# Antibody swaps against a Psychrobacter transposase

The target is a transposase from Psychrobacter, possibly a single domain of it: MTKKVRTYSDEFKAEAVKKIADNNGNISATAKQLGIAMQTLSNWQNKANQGKLVGTKQYDPELMSALEEVKRLKRQLKVAEEEREILNEEG

The starting antibody Fv, numbered sequentially along each chain: VH: EVKLQESGAELVKPGASVKLSCKASGYTFTYMIMDWVKQRPGQGLEWIGNIFPLILYTNYNEKFKNKATLTVDTSSSTAYMQLSSLTSDDSAVYYCARVGSGDGNHPHGVLVFWGQGTSVTVSS VL: DIVMTQSQKFMSTSVGDRVSITCKASQNVDEYLSWYQQKPGKSPKPLIYWASKRFTGVPDRFTGSRSGTDFTLTISNVQSEDLADYFCEQNLQSPRTFGAGTKLELK

In silico complex, binder last:
Amino acid sequence: MTKKVRTYSDEFKAEAVKKIADNNGNISATAKQLGIAMQTLSNWQNKANQGKLVGTKQYDPELMSALEEVKRLKRQLKVAEEEREILNEEG
Amino acid sequence: EVKLQESGAELVKPGASVKLSCKASGYTFTYMIMDWVKQRPGQGLEWIGNIFPLILYTNYNEKFKNKATLTVDTSSSTAYMQLSSLTSDDSAVYYCARVGSGDGNHPHGVLVFWGQGTSVTVSS
Amino acid sequence: DIVMTQSQKFMSTSVGDRVSITCKASQNVDEYLSWYQQKPGKSPKPLIYWASKRFTGVPDRFTGSRSGTDFTLTISNVQSEDLADYFCEQNLQSPRTFGAGTKLELK
């Protein structure tokens, strides 16, 4: 059966993003050198751009905490809206 | 629309330094690698180096590592190149150029957008 | 460093002709070869990327091809606005390197 390595350390991802600049910004060639899919490397750069890639100077723990809080509030809002709909239907 | 606006022509004396600027607009400045390229009259282009403003990471062509210094000011979306210890060999047009973003017909790593060039003339 | 050689510095042509500009890499660059057009006093304009793909807005008369480390930009039915310098460039390996250029002139 096919076996694939799916887990990469934060340090590896951060160094991979730096290698893009080392290689003229050529994501395709960099991905080949590292033995990973081009889309995977592109996603890591996008996360770094957004402050979501641990181990980069752009990593923003306050942003990540705020994003988790937004997710929590959205779940609470959905539950509250469903509860309101139930009460209106019975009323 | 992506636009790269370079600083004006420079006439400088041998031994001096000059700092060229490249003001970017139309995209998120920190997301894209910026390259600098030299062109002497009647000659091809030479790559000087690049800077990734996101992580303040620079790469230099070995030929230029003691000549050029690349920096950015992210608050003004401006890339800078300082050239030191100028000689007549440094007389050239200098371009900033930005790599493609990978969307549309603009591949990553290819120099898609170019500034208009800054002429530097070194004379005694 | 990878050396990009354009052996023809000048080429004379006439409107309507078909011309081929060559570029040879000193080692393998895969498809990571671009072609640029540059007119006097202007910055380079990208024409071709990945050896054979045209940038948006580039006329169909411009075609790129690859045979190993030999790359060719072909301009069919040359127009007066095609008279310019043409450069190749590789970006597989740092430092990125350029050909010295080929100037296409009217005969």

All structures and binding effects here are computed rather than measured, and could be mistaken.

## The heavy-chain loops

Q: Forgive the basic question, but what does heavy-chain Y57->A/H108->Y do to affinity?

A: It sharply reduces predicted affinity, so the starting design remains the baseline. Y57 lies against target K18, A21 and D22 and hydrogen-bonds to D22, while H108 rests on target I27. Alanine gives up the ring and hydroxyl, and tyrosine needs more room than histidine. Either could matter, and the mutant has no reliable pose to inspect.

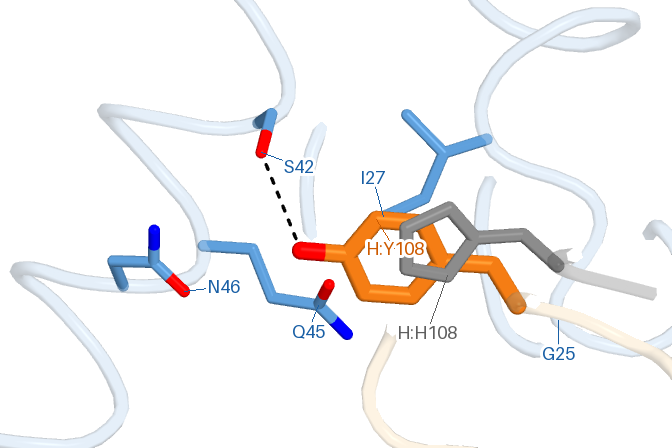
Heavy-chain H108->Y near target G25, I27 and S42, with the old side chain gray, the new one orange and target residues blue. Dashes in these pictures mark polar contacts in a single prediction; the discussion ignores those that don't recur across predictions.

Q: Does heavy-chain Y31->N/G109->S loosen the binder's hold on the target?

A: Yes, the predicted hold is far weaker, and both swaps are dropped. In the baseline, Y31 leans on target N49, and G109 makes a backbone-to-backbone hydrogen bond with target G25. The mutant cannot be placed with confidence. A side chain at 109 might crowd that close approach, but this pair cannot separate the two effects.

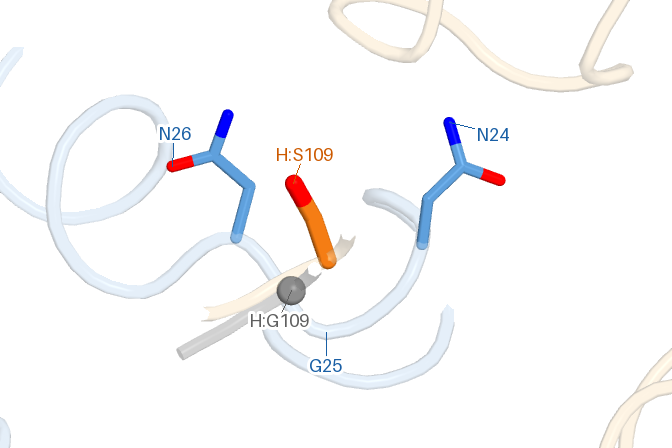
Heavy-chain G109->S beside target N24, G25 and N26.

Q: Which direction does binding move with heavy-chain V99->T?

A: Downward in the prediction, so valine stays. Both residues only graze target N24. Elsewhere, heavy-chain Y31 gains a hydrogen bond to the backbone of target N49, and heavy-chain F52 loses its contact with target Q45. Threonine is a polar near-twin of valine and may shift the surrounding loops, though the local contacts do not explain the loss.

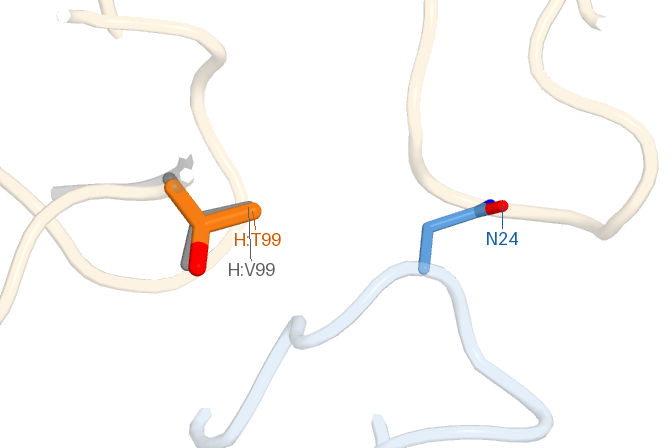
Heavy-chain V99->T near target N24.

## Around the target's N24 loop

Q: How does predicted affinity change with light-chain P95->F/R96->D?

A: It falls steeply, leaving no convincing pose, and the baseline stands. P95 only brushes target N24, but R96 lies against it and hydrogen-bonds to its backbone. Short, negative aspartate cannot donate that bond, and replacing proline may also reshape the loop.

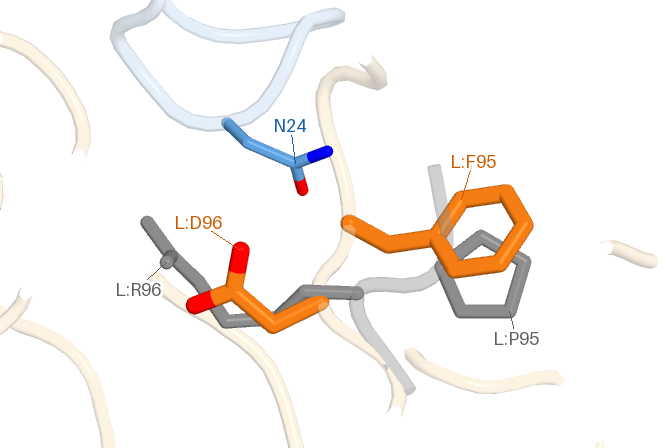
Light-chain R96->D/P95->F near target N24, overlaid on the baseline pose.

Q: What does heavy-chain Y31->R/H108->Y do to affinity?

A: It greatly lowers predicted affinity, and neither swap is kept. The baseline has Y31 on target N49 and H108 on target I27, whereas the mutant's placement is uncertain. Both mutants carrying H108->Y fare badly, which suggests limited room there, but each includes another swap.

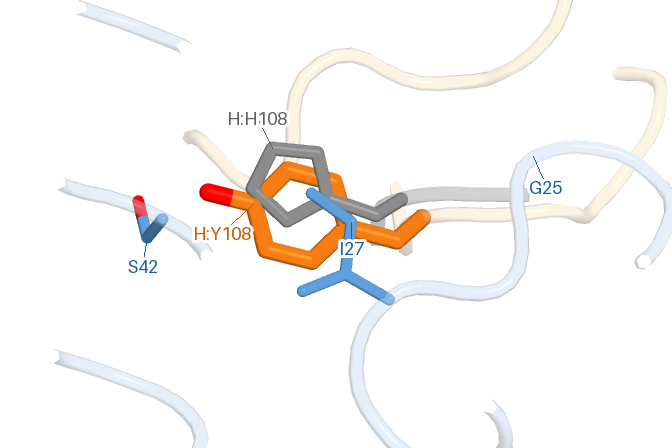
Heavy-chain H108->Y with target G25, I27 and S42.

Q: Does heavy-chain F52->I with light-chain N91->R/R96->L weaken the hold?

A: Yes, the modelled hold is much weaker, with no dependable pose, so the baseline is unchanged. F52 covers target A21 and Q45, N91 hydrogen-bonds through its backbone to target N24 and N26, and R96 bonds to the N24 backbone. The mutant removes a broad ring, adds bulk beside the loop and loses a hydrogen-bond donor, any of which could hurt.

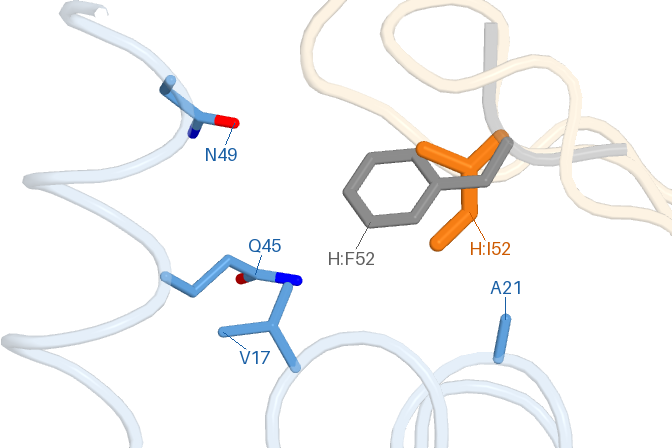
Heavy-chain F52->I among target V17, A21, Q45 and N49, superimposed on the baseline pose.

Q: Which way does binding move with heavy-chain G102->I and light-chain Y32->F?

A: Upward in the prediction, and this mutant becomes the baseline. G102 has no steady target contact, whereas isoleucine reaches target I27, M38 and S42, a largely nonpolar patch that should suit it. Light-chain F32 stays on target N26 and S28 but gives up tyrosine's hydrogen bond to S28 and its contact with A29. Heavy-chain H108 also gains contact with S28 and a hydrogen bond to the I27 backbone. The added packing plausibly helps, though neither swap is tested alone.

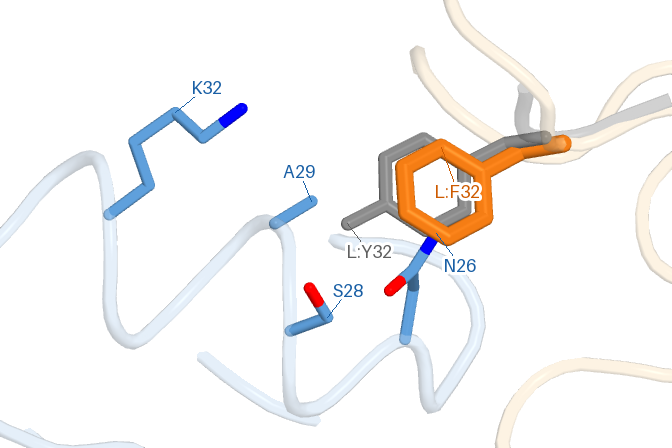
Light-chain Y32->F beside target N26, S28, A29 and K32.

Q: What change in predicted affinity follows heavy-chain F52->G/N59->A with light-chain N91->R?

A: It drops a long way, and the mutant, which lacks a credible pose, is set aside. Glycine removes the ring that sits on target A21. Alanine cannot make N59's hydrogen bonds to the A21 backbone and D22, and arginine may be too large for N91's place against target N24. The blame cannot be divided among them.

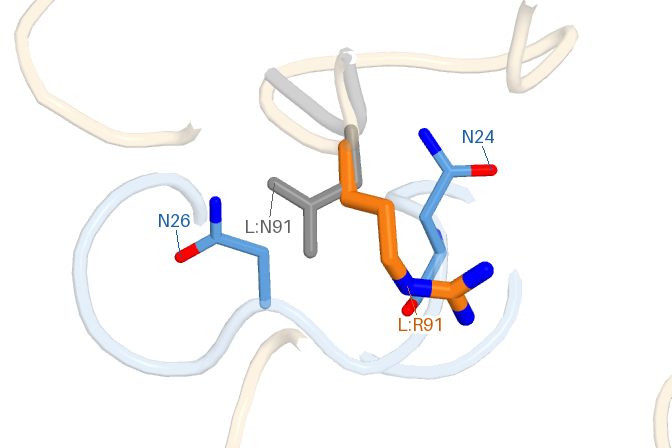
Light-chain N91->R near target N24 and N26, laid over the baseline pose.

Q: What does heavy-chain G109->S do to affinity by itself?

A: It cuts predicted affinity severely, so glycine stays. No trustworthy pose remains to show the backbone bond to target G25. With the swap isolated, the likely explanation is that even serine is too big for this approach, or that the loop needs a backbone shape that glycine adopts most easily.

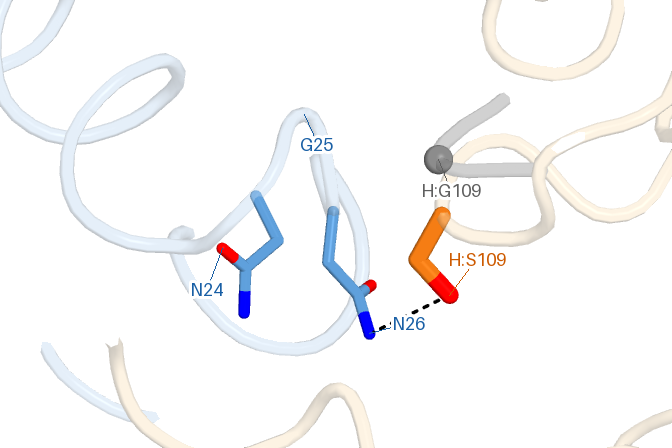
Heavy-chain G109->S facing target N24, G25 and N26.

Q: Does light-chain F32->I/L92->K reduce the binder's grip?

A: Yes, the expected grip is far weaker, and the baseline holds. F32 lies across target N26 and S28, while L92 skims N24, N26 and A29. Branched isoleucine may not reproduce the ring's flat contact, and lysine brings a charge to the edge of the interface. Without a reliable pose, both explanations are tentative.

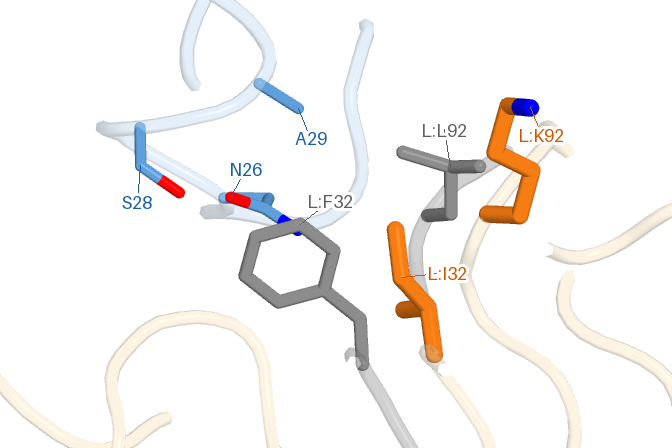
Light-chain F32->I/L92->K near target N26, S28 and A29.

## The helical face and its edges

Q: Which direction does binding take with heavy-chain Y31->N?

A: Upward in the prediction, and N31 joins the baseline. Both side chains rest on target N49, so the contacts do not explain the gain. A smaller polar residue may simply suit this polar spot. The result also points to G109->S as the problem in their earlier pairing, although the baseline has since changed.

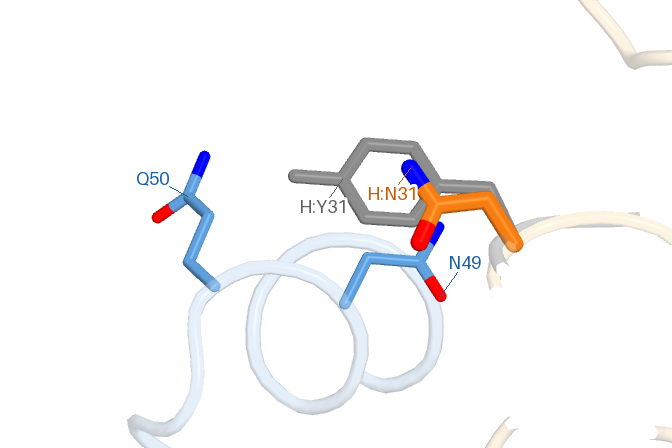
Heavy-chain Y31->N beside target N49 and Q50.

Q: How does predicted affinity respond to heavy-chain G109->M?

A: It plunges, and glycine is retained. The baseline's backbone bond to target G25 gives way to an uncertain placement. Small, polar serine and long, nonpolar methionine both do badly, suggesting that the difficulty is having a side chain here at all.

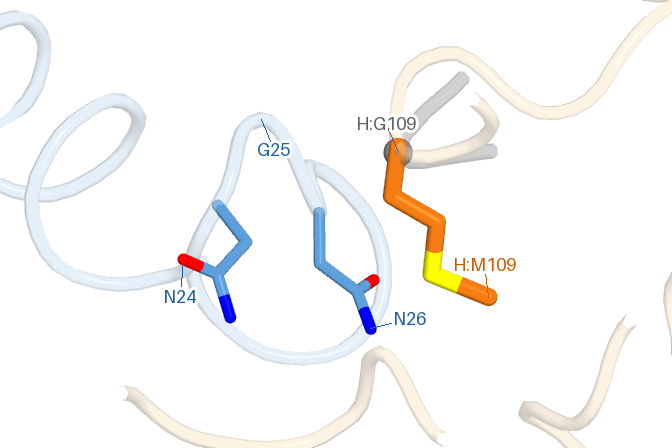
Heavy-chain G109->M next to target N24, G25 and N26.

Q: What does heavy-chain Y57->M with light-chain F32->N/L92->I do to affinity?

A: It reduces predicted affinity, and none of the swaps carries forward. M57 still touches target K18 and D22 but loses A21 and the hydrogen bond to D22. Light-chain N32 trades the ring's packing for a hydrogen bond to target N26, and I92 makes only glancing contacts. Heavy-chain I33 loses target I20, while heavy-chain I102 exchanges M38 for Q45. The new contacts may not make up for the lost rings.

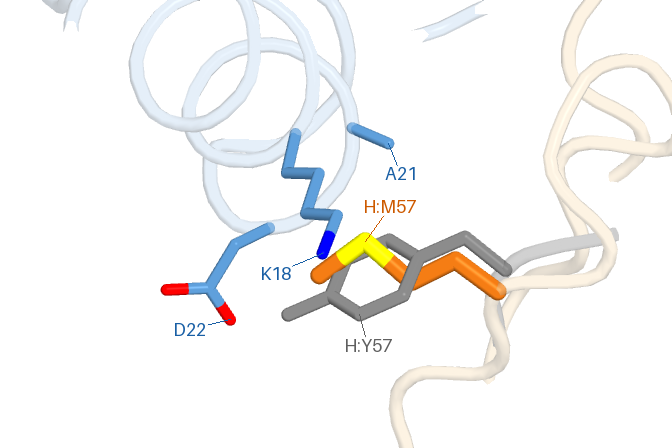
Heavy-chain Y57->M against target K18, A21 and D22.

Q: Does heavy-chain N31->Y with light-chain F32->Y/L92->I loosen the hold?

A: Yes, the predicted hold weakens, so the baseline stays. Heavy-chain Y31 still meets target N49, and light-chain I92 remains peripheral. Light-chain Y32 recovers the A29 contact and the hydrogen bond to target S28, so an extra bond does not guarantee a better design. Undoing the favorable swap at heavy-chain 31 could account for some of the loss.

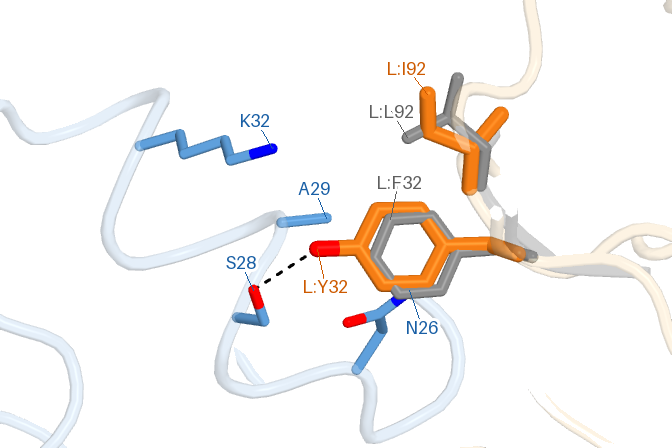
Light-chain F32->Y/L92->I near target N26, S28, A29 and K32.

Q: Where does binding go with heavy-chain N50->F/I55->Q/Y57->E?

A: Far downward in the prediction, with no settled pose, and the swaps are discarded. Phenylalanine cannot supply N50's hydrogen bond to the target A21 backbone. Glutamine replaces the nonpolar I55 that lies on target K18 and T56. Glutamate at 57 might attract K18, but it loses the ring and puts a negative charge near target D22.

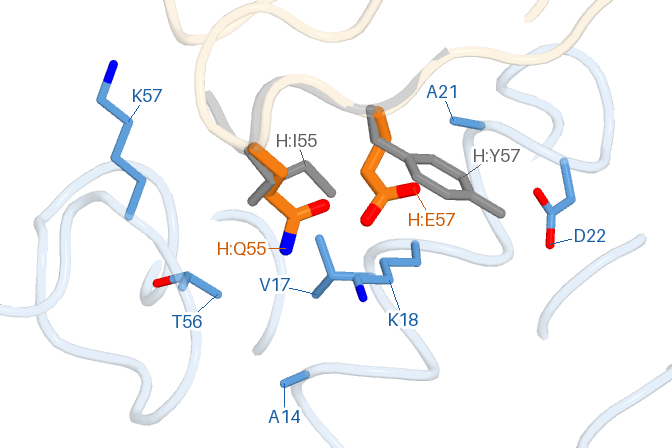
Heavy-chain Y57->E/I55->Q near target K18, A21, D22 and T56, overlaid on the baseline pose.

Q: What happens to predicted affinity with heavy-chain Y57->H and light-chain N91->V/R96->Q?

A: It falls heavily, and the baseline remains. Histidine keeps a ring but may not reach target D22 as tyrosine does. Valine and glutamine alter two residues that cradle target N24, with glutamine lacking arginine's reach and charge. The mutant's pose is too uncertain to show which matters.

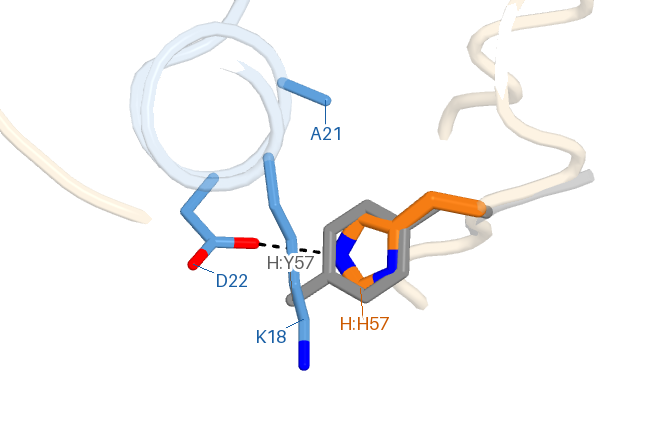
Heavy-chain Y57->H beside target K18, A21 and D22.

## The outer contacts

Q: What does heavy-chain M32->F/L56->T/S101->G do to affinity?

A: It raises predicted affinity, and all three swaps enter the baseline. L56 rests against target K57, whereas threonine hydrogen-bonds to it, a sensible match for a polar loop. Positions 32 and 101 have no steady target contact before or after, though they could influence loop shape. Heavy-chain L54 shifts from target Q58 to T56, and heavy-chain I102 leaves M38 and gains Q45 and N46. No single swap can take the credit.

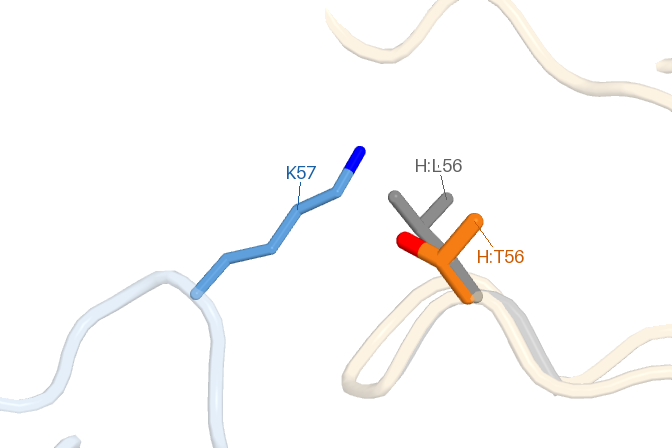
Heavy-chain L56->T beside target K57.

Q: Does light-chain F32->L/N91->Y reduce the hold on the target?

A: Yes, the computed hold is reduced, and neither swap is kept. Leucine scarcely reaches target N26, where phenylalanine covers both N26 and S28. Y91 keeps its packing and backbone bond to target N24 but loses asparagine's hydrogen bond to N26. Heavy-chain L54 also loses its backbone bond to target K57. Poorer contact around N26 is a plausible cause.

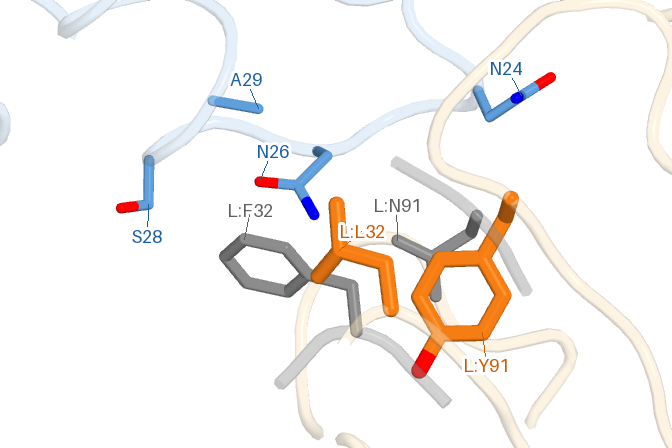
Light-chain N91->Y/F32->L near target N24, N26, S28 and A29.

## The whole interface

The best design carries heavy-chain Y31->N/M32->F/L56->T/S101->G/G102->I and light-chain Y32->F. It is predicted to bind far better than the start, with a confidently modelled interface.

Its sequences are: VH: EVKLQESGAELVKPGASVKLSCKASGYTFTNFIMDWVKQRPGQGLEWIGNIFPLITYTNYNEKFKNKATLTVDTSSSTAYMQLSSLTSDDSAVYYCARVGGIDGNHPHGVLVFWGQGTSVTVSS VL: DIVMTQSQKFMSTSVGDRVSITCKASQNVDEFLSWYQQKPGKSPKPLIYWASKRFTGVPDRFTGSRSGTDFTLTISNVQSEDLADYFCEQNLQSPRTFGAGTKLELK

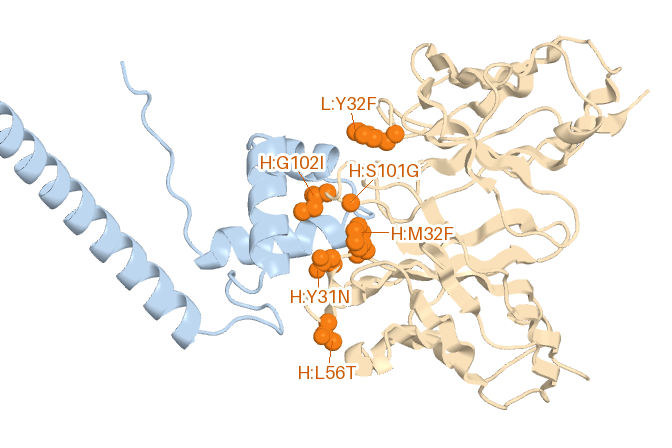
The final complex, with the target pale blue, the binder pale orange and side chains that differ from the start as orange spheres.

The predictions favor a close fit around the target's N24–N26 loop. Heavy-chain G109 meets it backbone to backbone, light-chain N91, Q93 and R96 hydrogen-bond to N24, and light-chain F32 lays a ring over N26 and S28. Heavy-chain H108 adds packing and a bond to the I27 backbone.

On the target's K18–D22 stretch, they favor nonpolar cover from heavy-chain I33, F52, I55 and Y57, with hydrogen bonds from N50, Y57 and N59. Along target S42–N49, the preferred design has a hydrophobic isoleucine at heavy-chain 102 and a compact asparagine at 31. A small polar threonine at heavy-chain 56 meets target K57.

The clearest things to avoid are a side chain at heavy-chain 109 and threonine at heavy-chain 99. Tyrosine at heavy-chain 108, replacing heavy-chain F52 or Y57, removing the ring at light-chain 32, and changing light-chain N91 or R96 also look unfavorable, though that evidence comes only from combined swaps.